# Designing a minibinder for a Clostridiaceae phosphoesterase

Target, a phosphoesterase from Clostridiaceae: MLIAVVSDTHRRTTSIKQAIAIIGKAKPDKVIHLGDNMDDADLMEAMLGMEVITVPGNCDYSAEKDFKVIEAGHLKIFATHGHAYGVKRGLHELAKAAKDKGCHIALYGHTHIASEDSSDGILTFNPGSAAEPRGGQKPTIGFVEIRGNKTGFRFAGIDAGR

Starting minibinder: MELFSDEEIKEMLERFKKYVKENKKEISKKLREMIIEFLSEVVGEKIAKYLKKELEEFVKEQEKKNQ

Modelled complex:
């Protein structure tokens, strides 16, 4: 199972175009947009012709819950933007919330920093920002790959200026 | 570098037409404008690249004629 994960596109059309191109070629089973902004996810859904699962970011105006639990085979994914769980200060609150929902994987954004972590018995993945990366990183999207009992994370660079 | 093939653009245009036709009153005006802008940029970039190539070749041919 292949899952594309995008976050923090911030209405940047150049970044969204490249994300759509990469995802369209990868042909994932699922696409998740972690917010900032939900309207970008709606555009991606229309252009890809497939569902884009989304959650609201801190810059989104939405009454929806800050998280979703997504079934990925026999695994459960906790998807959130992360601002409600203090992810800029650490991943403990996020990990706790995900484990409380019986999830094996936590996806978050908000920091604009691509990251992987496996502490507290949960796999945690941030795809970075497709538009406005921080920490000297390039703009990215991510892929979750699930094969039997193995889960991998991969980043794909967005060449927004070349 | 070509982000989308001609076939991919055609598929996007057909999906856009279907989206508007089936959801015209329930689709936000904002989303429709975002889709139109997106497709206009994608198509415009391909046309501009083609025109740039044509113009550069034309100018080169005229420079040879002035020798």
């Amino acid at each position: 199972m292949l899952i594309a994960v995008v976050s923090d596109t911030h209405r940047r059309t150049t970044s969204i175009k490249q994300a759509i191109a990469i995802i369209g070629k990868a042909k994932p089973d699922k696409v998740i947009h972690l917010g900032d902004n939900m309207d970008d996810a709606d555009l991606m859904e229309a252009m890809l012709g497939m569902e884009v699962i989304t959650v609201p970011g801190n810059c989104d105006y939405s009454a929806e819950k800050d998280f979703k639990v997504i079934e990925a085979g026999h695994l459960k994914i906790f998807a959130t933007h992360g601002h409600a769980y203090g992810v800029k200060r650490g991943l403990h609150e996020l990990a706790k919330a995900a484990k409380d929902k019986g999830c094996h994987i936590a996806l978050y954004g908000h920091t604009h920093i691509a990251s992987e972590d496996s502490s507290d018995g949960i796999l945690t993945f941030n795809p970075g920002s497709a538009a406005e990366p921080r920490g000297g990183q390039k703009p990215t999207i991510g892929f979750v790959e699930i094969r039997g009992n193995k889960t991998g994370f991969r980043f794909a660079g967005i060449d927004a200026g070349r | 570098m070509e982000l989308f093939s001609d076939e991919e653009i055609k598929e996007m245009l057909e999906r856009f037409k279907k989206y508007v036709k089936e959801n015209k009153k329930e689709i936000s005006k904002k989303l429709r404008e975002m889709i139109i802008e997106f497709l206009s940029e994608v198509v415009g970039e391909k046309i501009a690249k083609y025109l740039k190539k044509e113009l550069e070749e034309f100018v080169k041919e005229q420079e040879k004629k002035n020798q």

All structures and effects on binding described here come from computation, not from experiment.

## The N-terminal loop and the charged contacts

Should the binder substitution F4R go into an affinity-maturation round?

No, predicted binding falls far below that of the baseline, the best design so far, which here is the starting sequence. In the binder's N-terminal loop, F4 rests against target K17, I20 and A21. The mutant cannot be placed reliably on the target, but a likely cause is that charged arginine suits this largely nonpolar patch poorly.

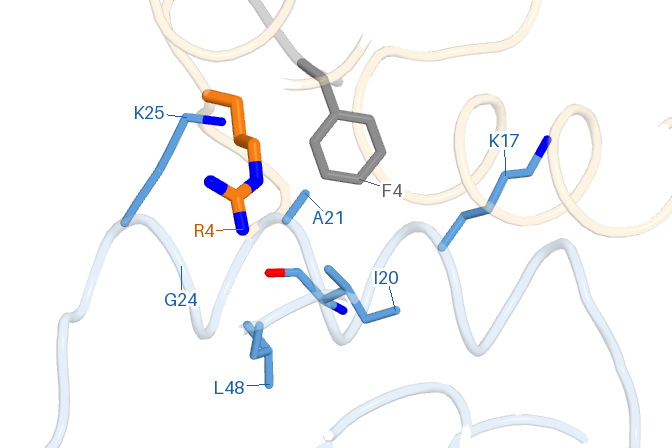
F4R, overlaid on the earlier pose near target K17, I20 and A21, with the old side chain gray, the new one orange and target residues blue. Each close-up shows one of several predicted models, with close polar atoms joined by dashes; the text goes by what most predictions agree on, which may be fewer bonds.

Briefly, what does K30L do to binding?

Next to nothing, by prediction, so the baseline stays. K30, in binder helix 2, forms a salt bridge with target D39 but lies near the positive target R11. Leucine still touches D39, and losing the attraction and the repulsion together may roughly balance out.

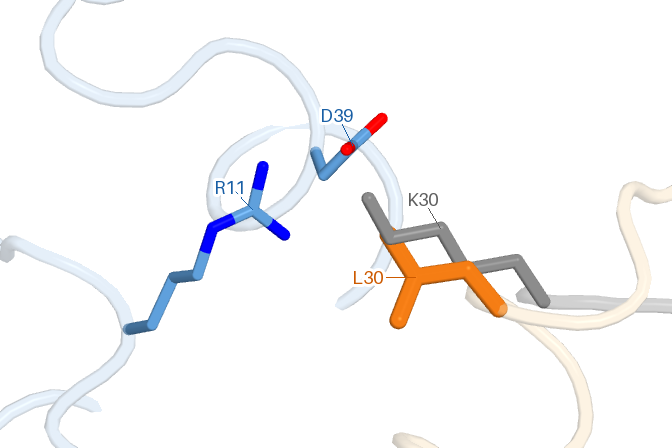
K30L beside target R11 and D39.

Does E41S+E45M improve binding to the target?

No, modelled binding gets worse. Binder E41 in helix 2 and binder E45 in helix 3 both pair with target K17, and E41 also touches target T13. The mutant's position is uncertain. Removing both acidic partners of the lysine is a plausible cost, though neither substitution can be blamed alone.

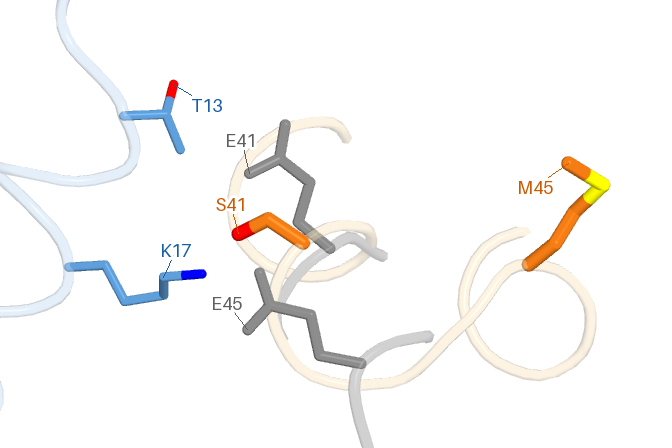
E41S+E45M with target T13 and K17.

True or false: the L3E mutant and the baseline bind about equally?

True, as predicted, and the baseline keeps L3. This loop leucine lies against target K17, Q18 and A21, whereas glutamate finds no lasting contact. Binder E41 also loses its salt bridge to K17. The contacts do not explain why these losses are tolerated.

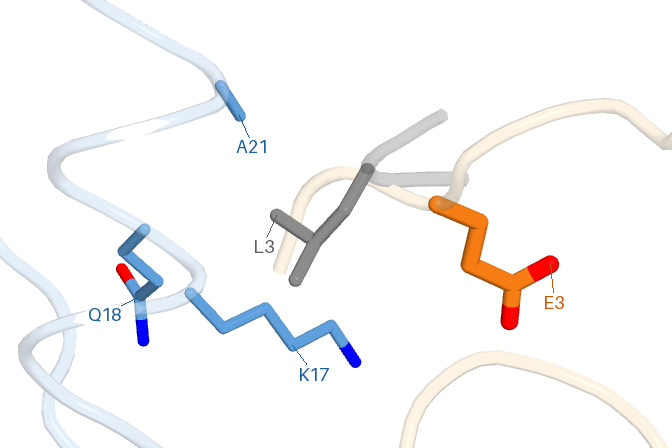
L3E near target K17, Q18 and A21.

Suppose the binder receives E45A. Is binding predicted to drop?

No, it is predicted to stay level, and the baseline is unchanged. Alanine gives up the salt bridge to target K17 and makes no stable contact in its place. That bridge seems dispensable, perhaps because binder E41 still pairs with the same lysine.

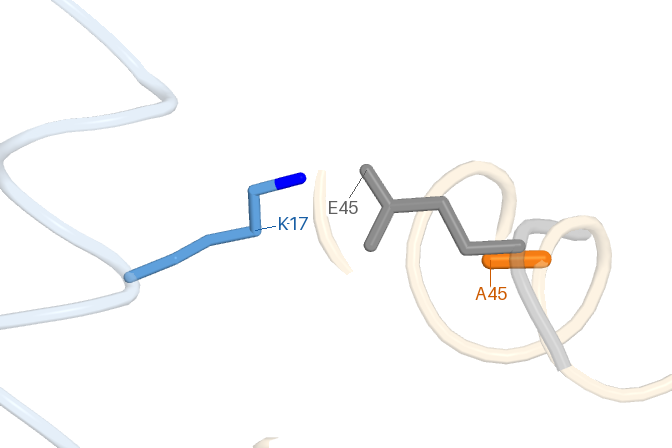
Binder E45A beside target K17.

Would M1S be a gain or a loss for binding?

A predicted gain, and M1S enters the baseline. Neither methionine nor serine at the binder's N-terminus keeps in touch with the target. Elsewhere, binder R15 gains a hydrogen bond to the backbone of target A46 and loses contact with target L48. Any benefit is presumably indirect.

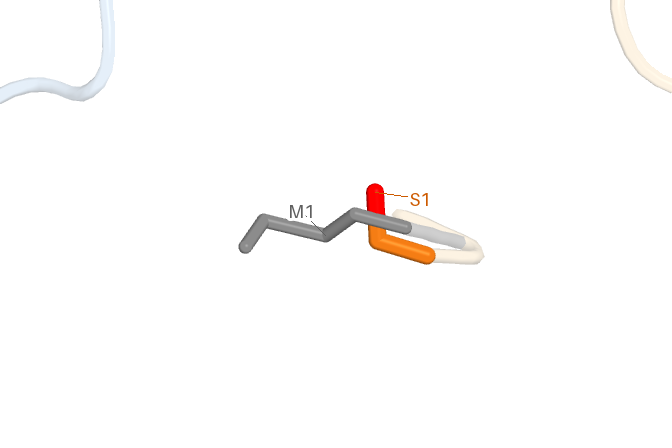
M1S, with no target residue near enough to draw.

Does binder E45I belong in an affinity-maturation round?

No, it is expected to undermine binding. Isoleucine loses the salt bridge to target K17 and has no steady target partner. Binder R15 loses its bond to target A46, while binder E41 gains contact with target T13. Since alanine is tolerated here, the missing charge is an unlikely explanation; the β-branched isoleucine may instead disturb helix 3.

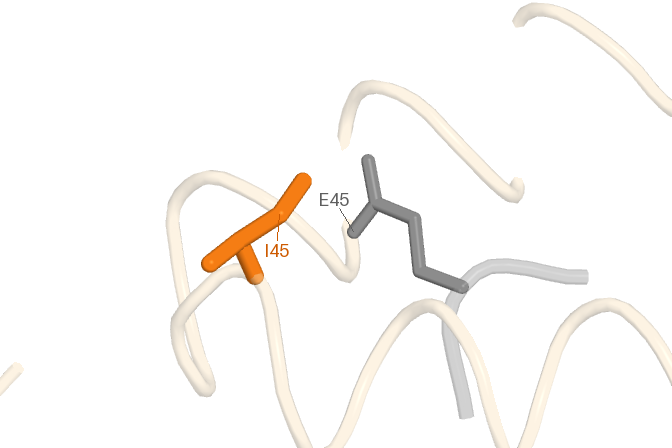
Binder E45I, with the old binder overlaid on the new pose and no target residue close enough to show.

## The helical face and its borders

In short, how does L31H+F38Y affect binding?

It severely impairs predicted binding. Both positions lie in binder helix 2, where L31 touches target D42 and F38 nestles among target K17, I20, L43 and M47. No dependable bound arrangement emerges for the mutant. Burying new polar groups could be costly, but the two effects cannot be separated.

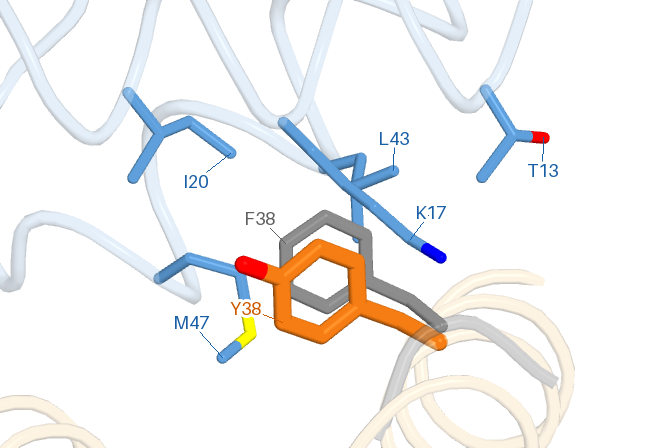
F38Y among target T13, K17, I20, L43 and M47.

Does L31Y improve binding?

No, computed binding is far worse. Tyrosine keeps leucine's contact with target D42 and adds a hydrogen bond to its backbone. However, binder K30 and L39 stop packing against target D39 and M47, respectively, and binder E45 loses its bridge to target K17. The larger ring may displace its surroundings, costing more than a hydrogen bond repays.

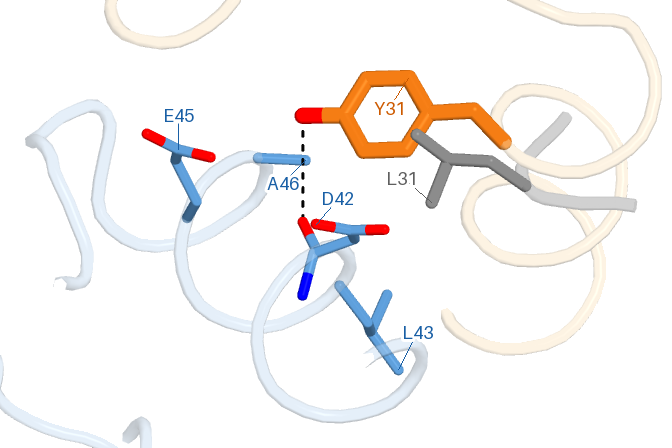
L31Y beside target D42, L43, E45 and A46.

The L3S mutant binds about as well as the baseline: true or false?

False, it is predicted to bind worse. In this baseline, binder L3 touches target Q18 and A21, whereas serine only grazes target K17. Contacts around binder helix 1 rearrange, and binder L39 leaves target M47. Glutamate also gives up leucine's contacts, without penalty on the earlier baseline, so the wider shift may be what matters.

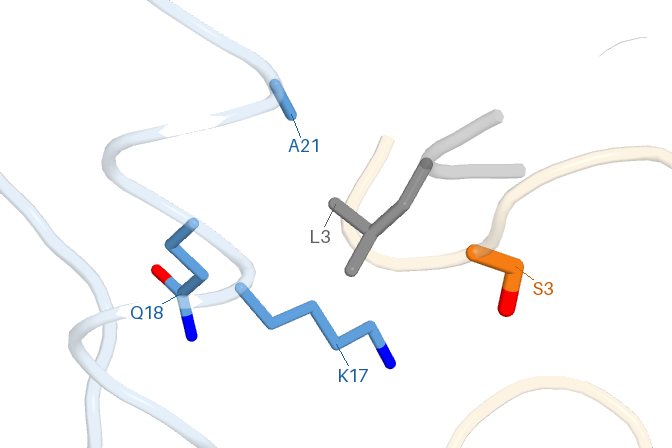
L3S near target K17, Q18 and A21.

If R15I is introduced, is binding predicted to drop?

Yes, a drop is predicted. From binder helix 1, R15 donates hydrogen bonds to the backbone of target A46 and M47 and touches target G49. Isoleucine's side chain has no donor and merely brushes target L48 and G49. Binder F16 and Y19 gain contacts, but binder I35, L39 and E45 lose some. Arginine's reach and backbone bonds probably help seat this baseline.

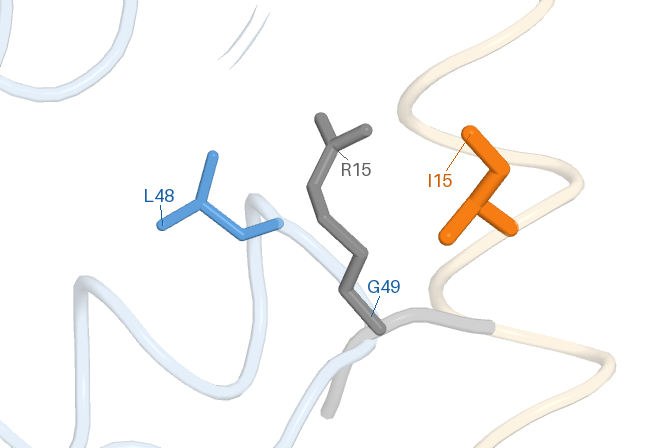
R15I near target L48 and G49, with the old binder overlaid on the new pose.

Is S5T+M34R a gain or a loss for binding?

A modelled gain, and both substitutions join the baseline. Binder loop position 5 has no persistent target contact before or after. In helix 2, M34 lies against target D39 and L43; arginine keeps the L43 contact and forms salt bridges with target D39 and D40. Its long chain and positive tip appear well matched to this site, although neither substitution is tested alone.

Binder F16 and Y19 also gain contacts with target A46 and E45, respectively. Binder R15 loses its backbone hydrogen bonds, so these are apparently not required in every design.

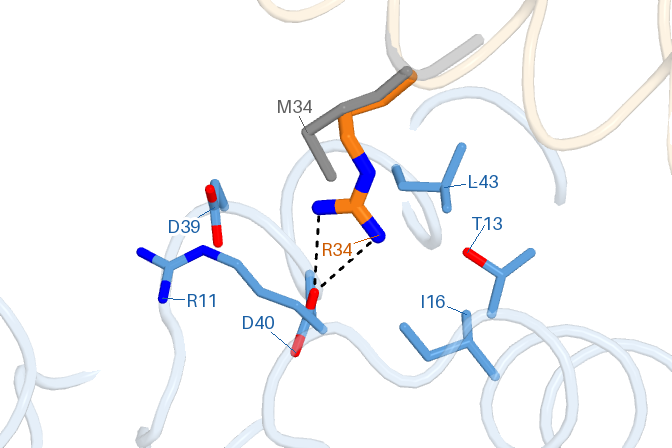
M34R among target R11, T13, I16, D39, D40 and L43.

## The rim around target E45

Should Y19H be included in an affinity-maturation round?

Yes, it is predicted to boost binding and is carried forward. In binder helix 1, both tyrosine and histidine hydrogen-bond to target E45 and lie against target E45, G49 and M50. Binder E37 gains contact with target T13. The smaller ring may fit better, but the unchanged local partners leave the reason open.

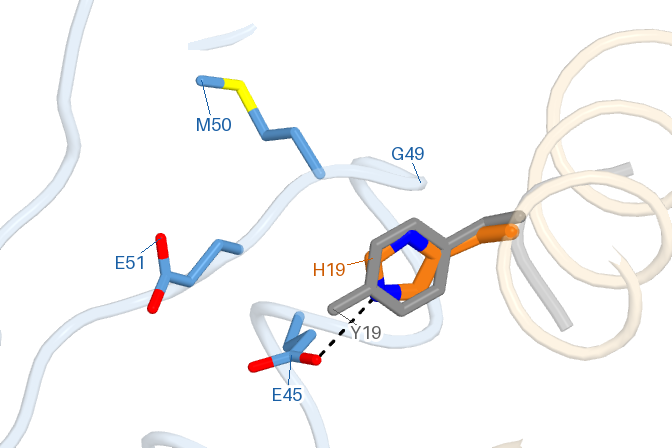
Y19H beside target E45, G49, M50 and E51.

Briefly, what is the effect of K25I on binding?

It improves computed binding and becomes part of the baseline. Binder K25, in a loop, forms a salt bridge with target E45, which isoleucine hardly reaches. Farther away, binder L3 gains contact with target A21. Exposed salt bridges often contribute little because water competes for both charges, though that would not explain the gain itself.

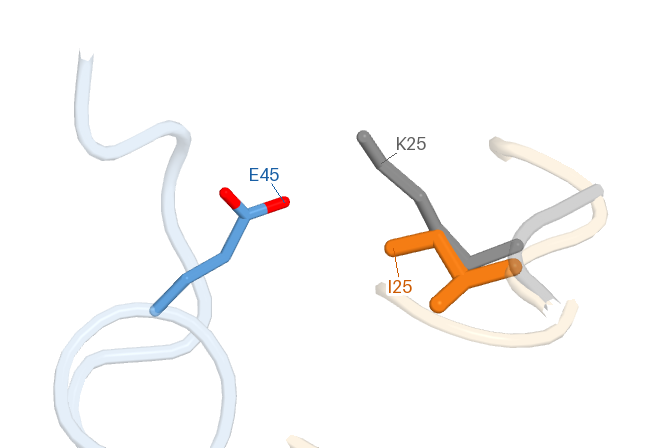
K25I near target E45.

## Packing along helix 2

Does L31V strengthen binding?

No, it is expected to weaken it. Valine still touches target D42, but binder E41 loses a hydrogen bond to target T14, and binder V42 parts from target K17. With both a larger and a smaller replacement faring worse, leucine's shape may help position the helix.

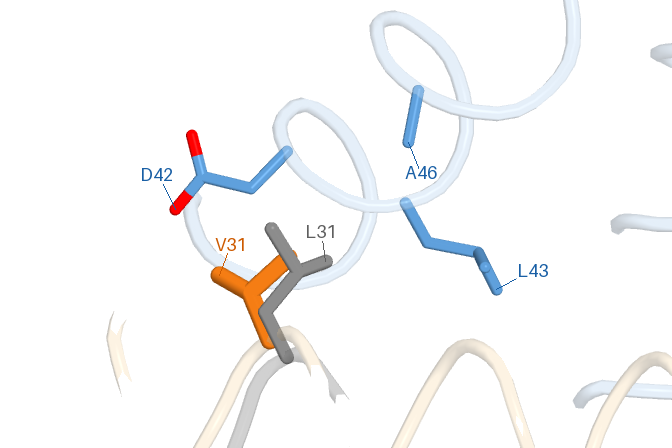
L31V beside target D42, L43 and A46.

True or false: E37I+F38H binds about as well as the baseline?

False, its predicted binding is far worse. Binder E37 touches and hydrogen-bonds to target T13, and isoleucine does neither. Histidine at binder position 38 retains target K17 and M47 but loses target I20, while binder L3, F16 and K30 also shed contacts. Both mutants with a more polar ring at 38 fare badly, suggesting a preference for phenylalanine, but each carries a second substitution.

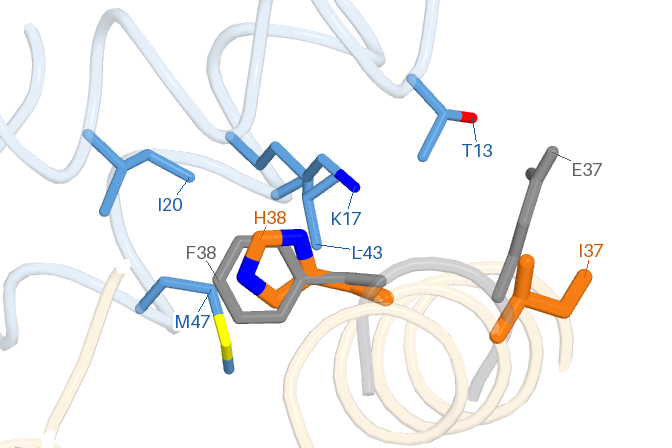
E37I+F38H with target T13, K17, I20, L43 and M47.

## The whole interface

The best design overall carries M1S+S5T+Y19H+K25I+M34R. Its interface is modelled with confidence, and it is predicted to bind far better than the starting design.

Final minibinder: SELFTDEEIKEMLERFKKHVKENKIEISKKLRERIIEFLSEVVGEKIAKYLKKELEEFVKEQEKKNQ

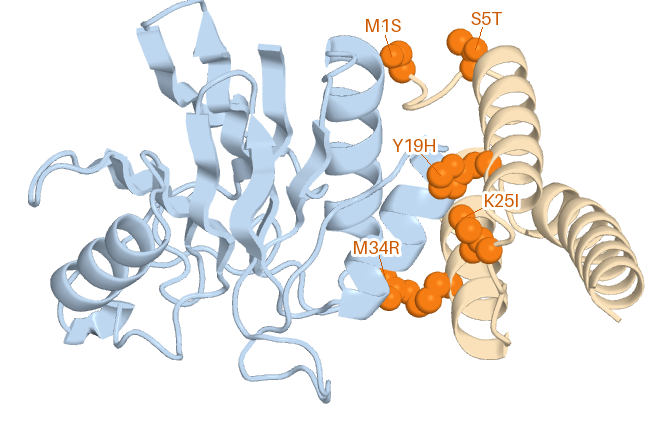
The final complex, with the target pale blue, the binder pale orange and side chains that differ from the start as orange spheres.

What does this target want from a binder?

The predictions favor a nonpolar face over target I20, A21, A46 and M47, supplied by binder F4, M12, F16, I35 and F38. Of these, only F4 is tested alone; support for F38 comes from paired substitutions, and for the rest from contacts. Leucine is preferred at binder position 31, against target D42.

Around this face, they favor arginine at binder position 34, introduced with T5, near target D39 and D40, and histidine at 19 facing target E45. Binder E37 and E41 supply polar partners for target T13, T14 and K17. Serine at binder position 1 and isoleucine at 25 are favored despite little or no direct contact, while the salt bridges of binder K30 and E45 appear optional.

The predictions argue against arginine at binder position 4, tyrosine or valine at 31, serine at 3, and isoleucine at 15 or 45. More tentatively, they also discourage a polar ring at 38 and the removal of both acidic partners of target K17.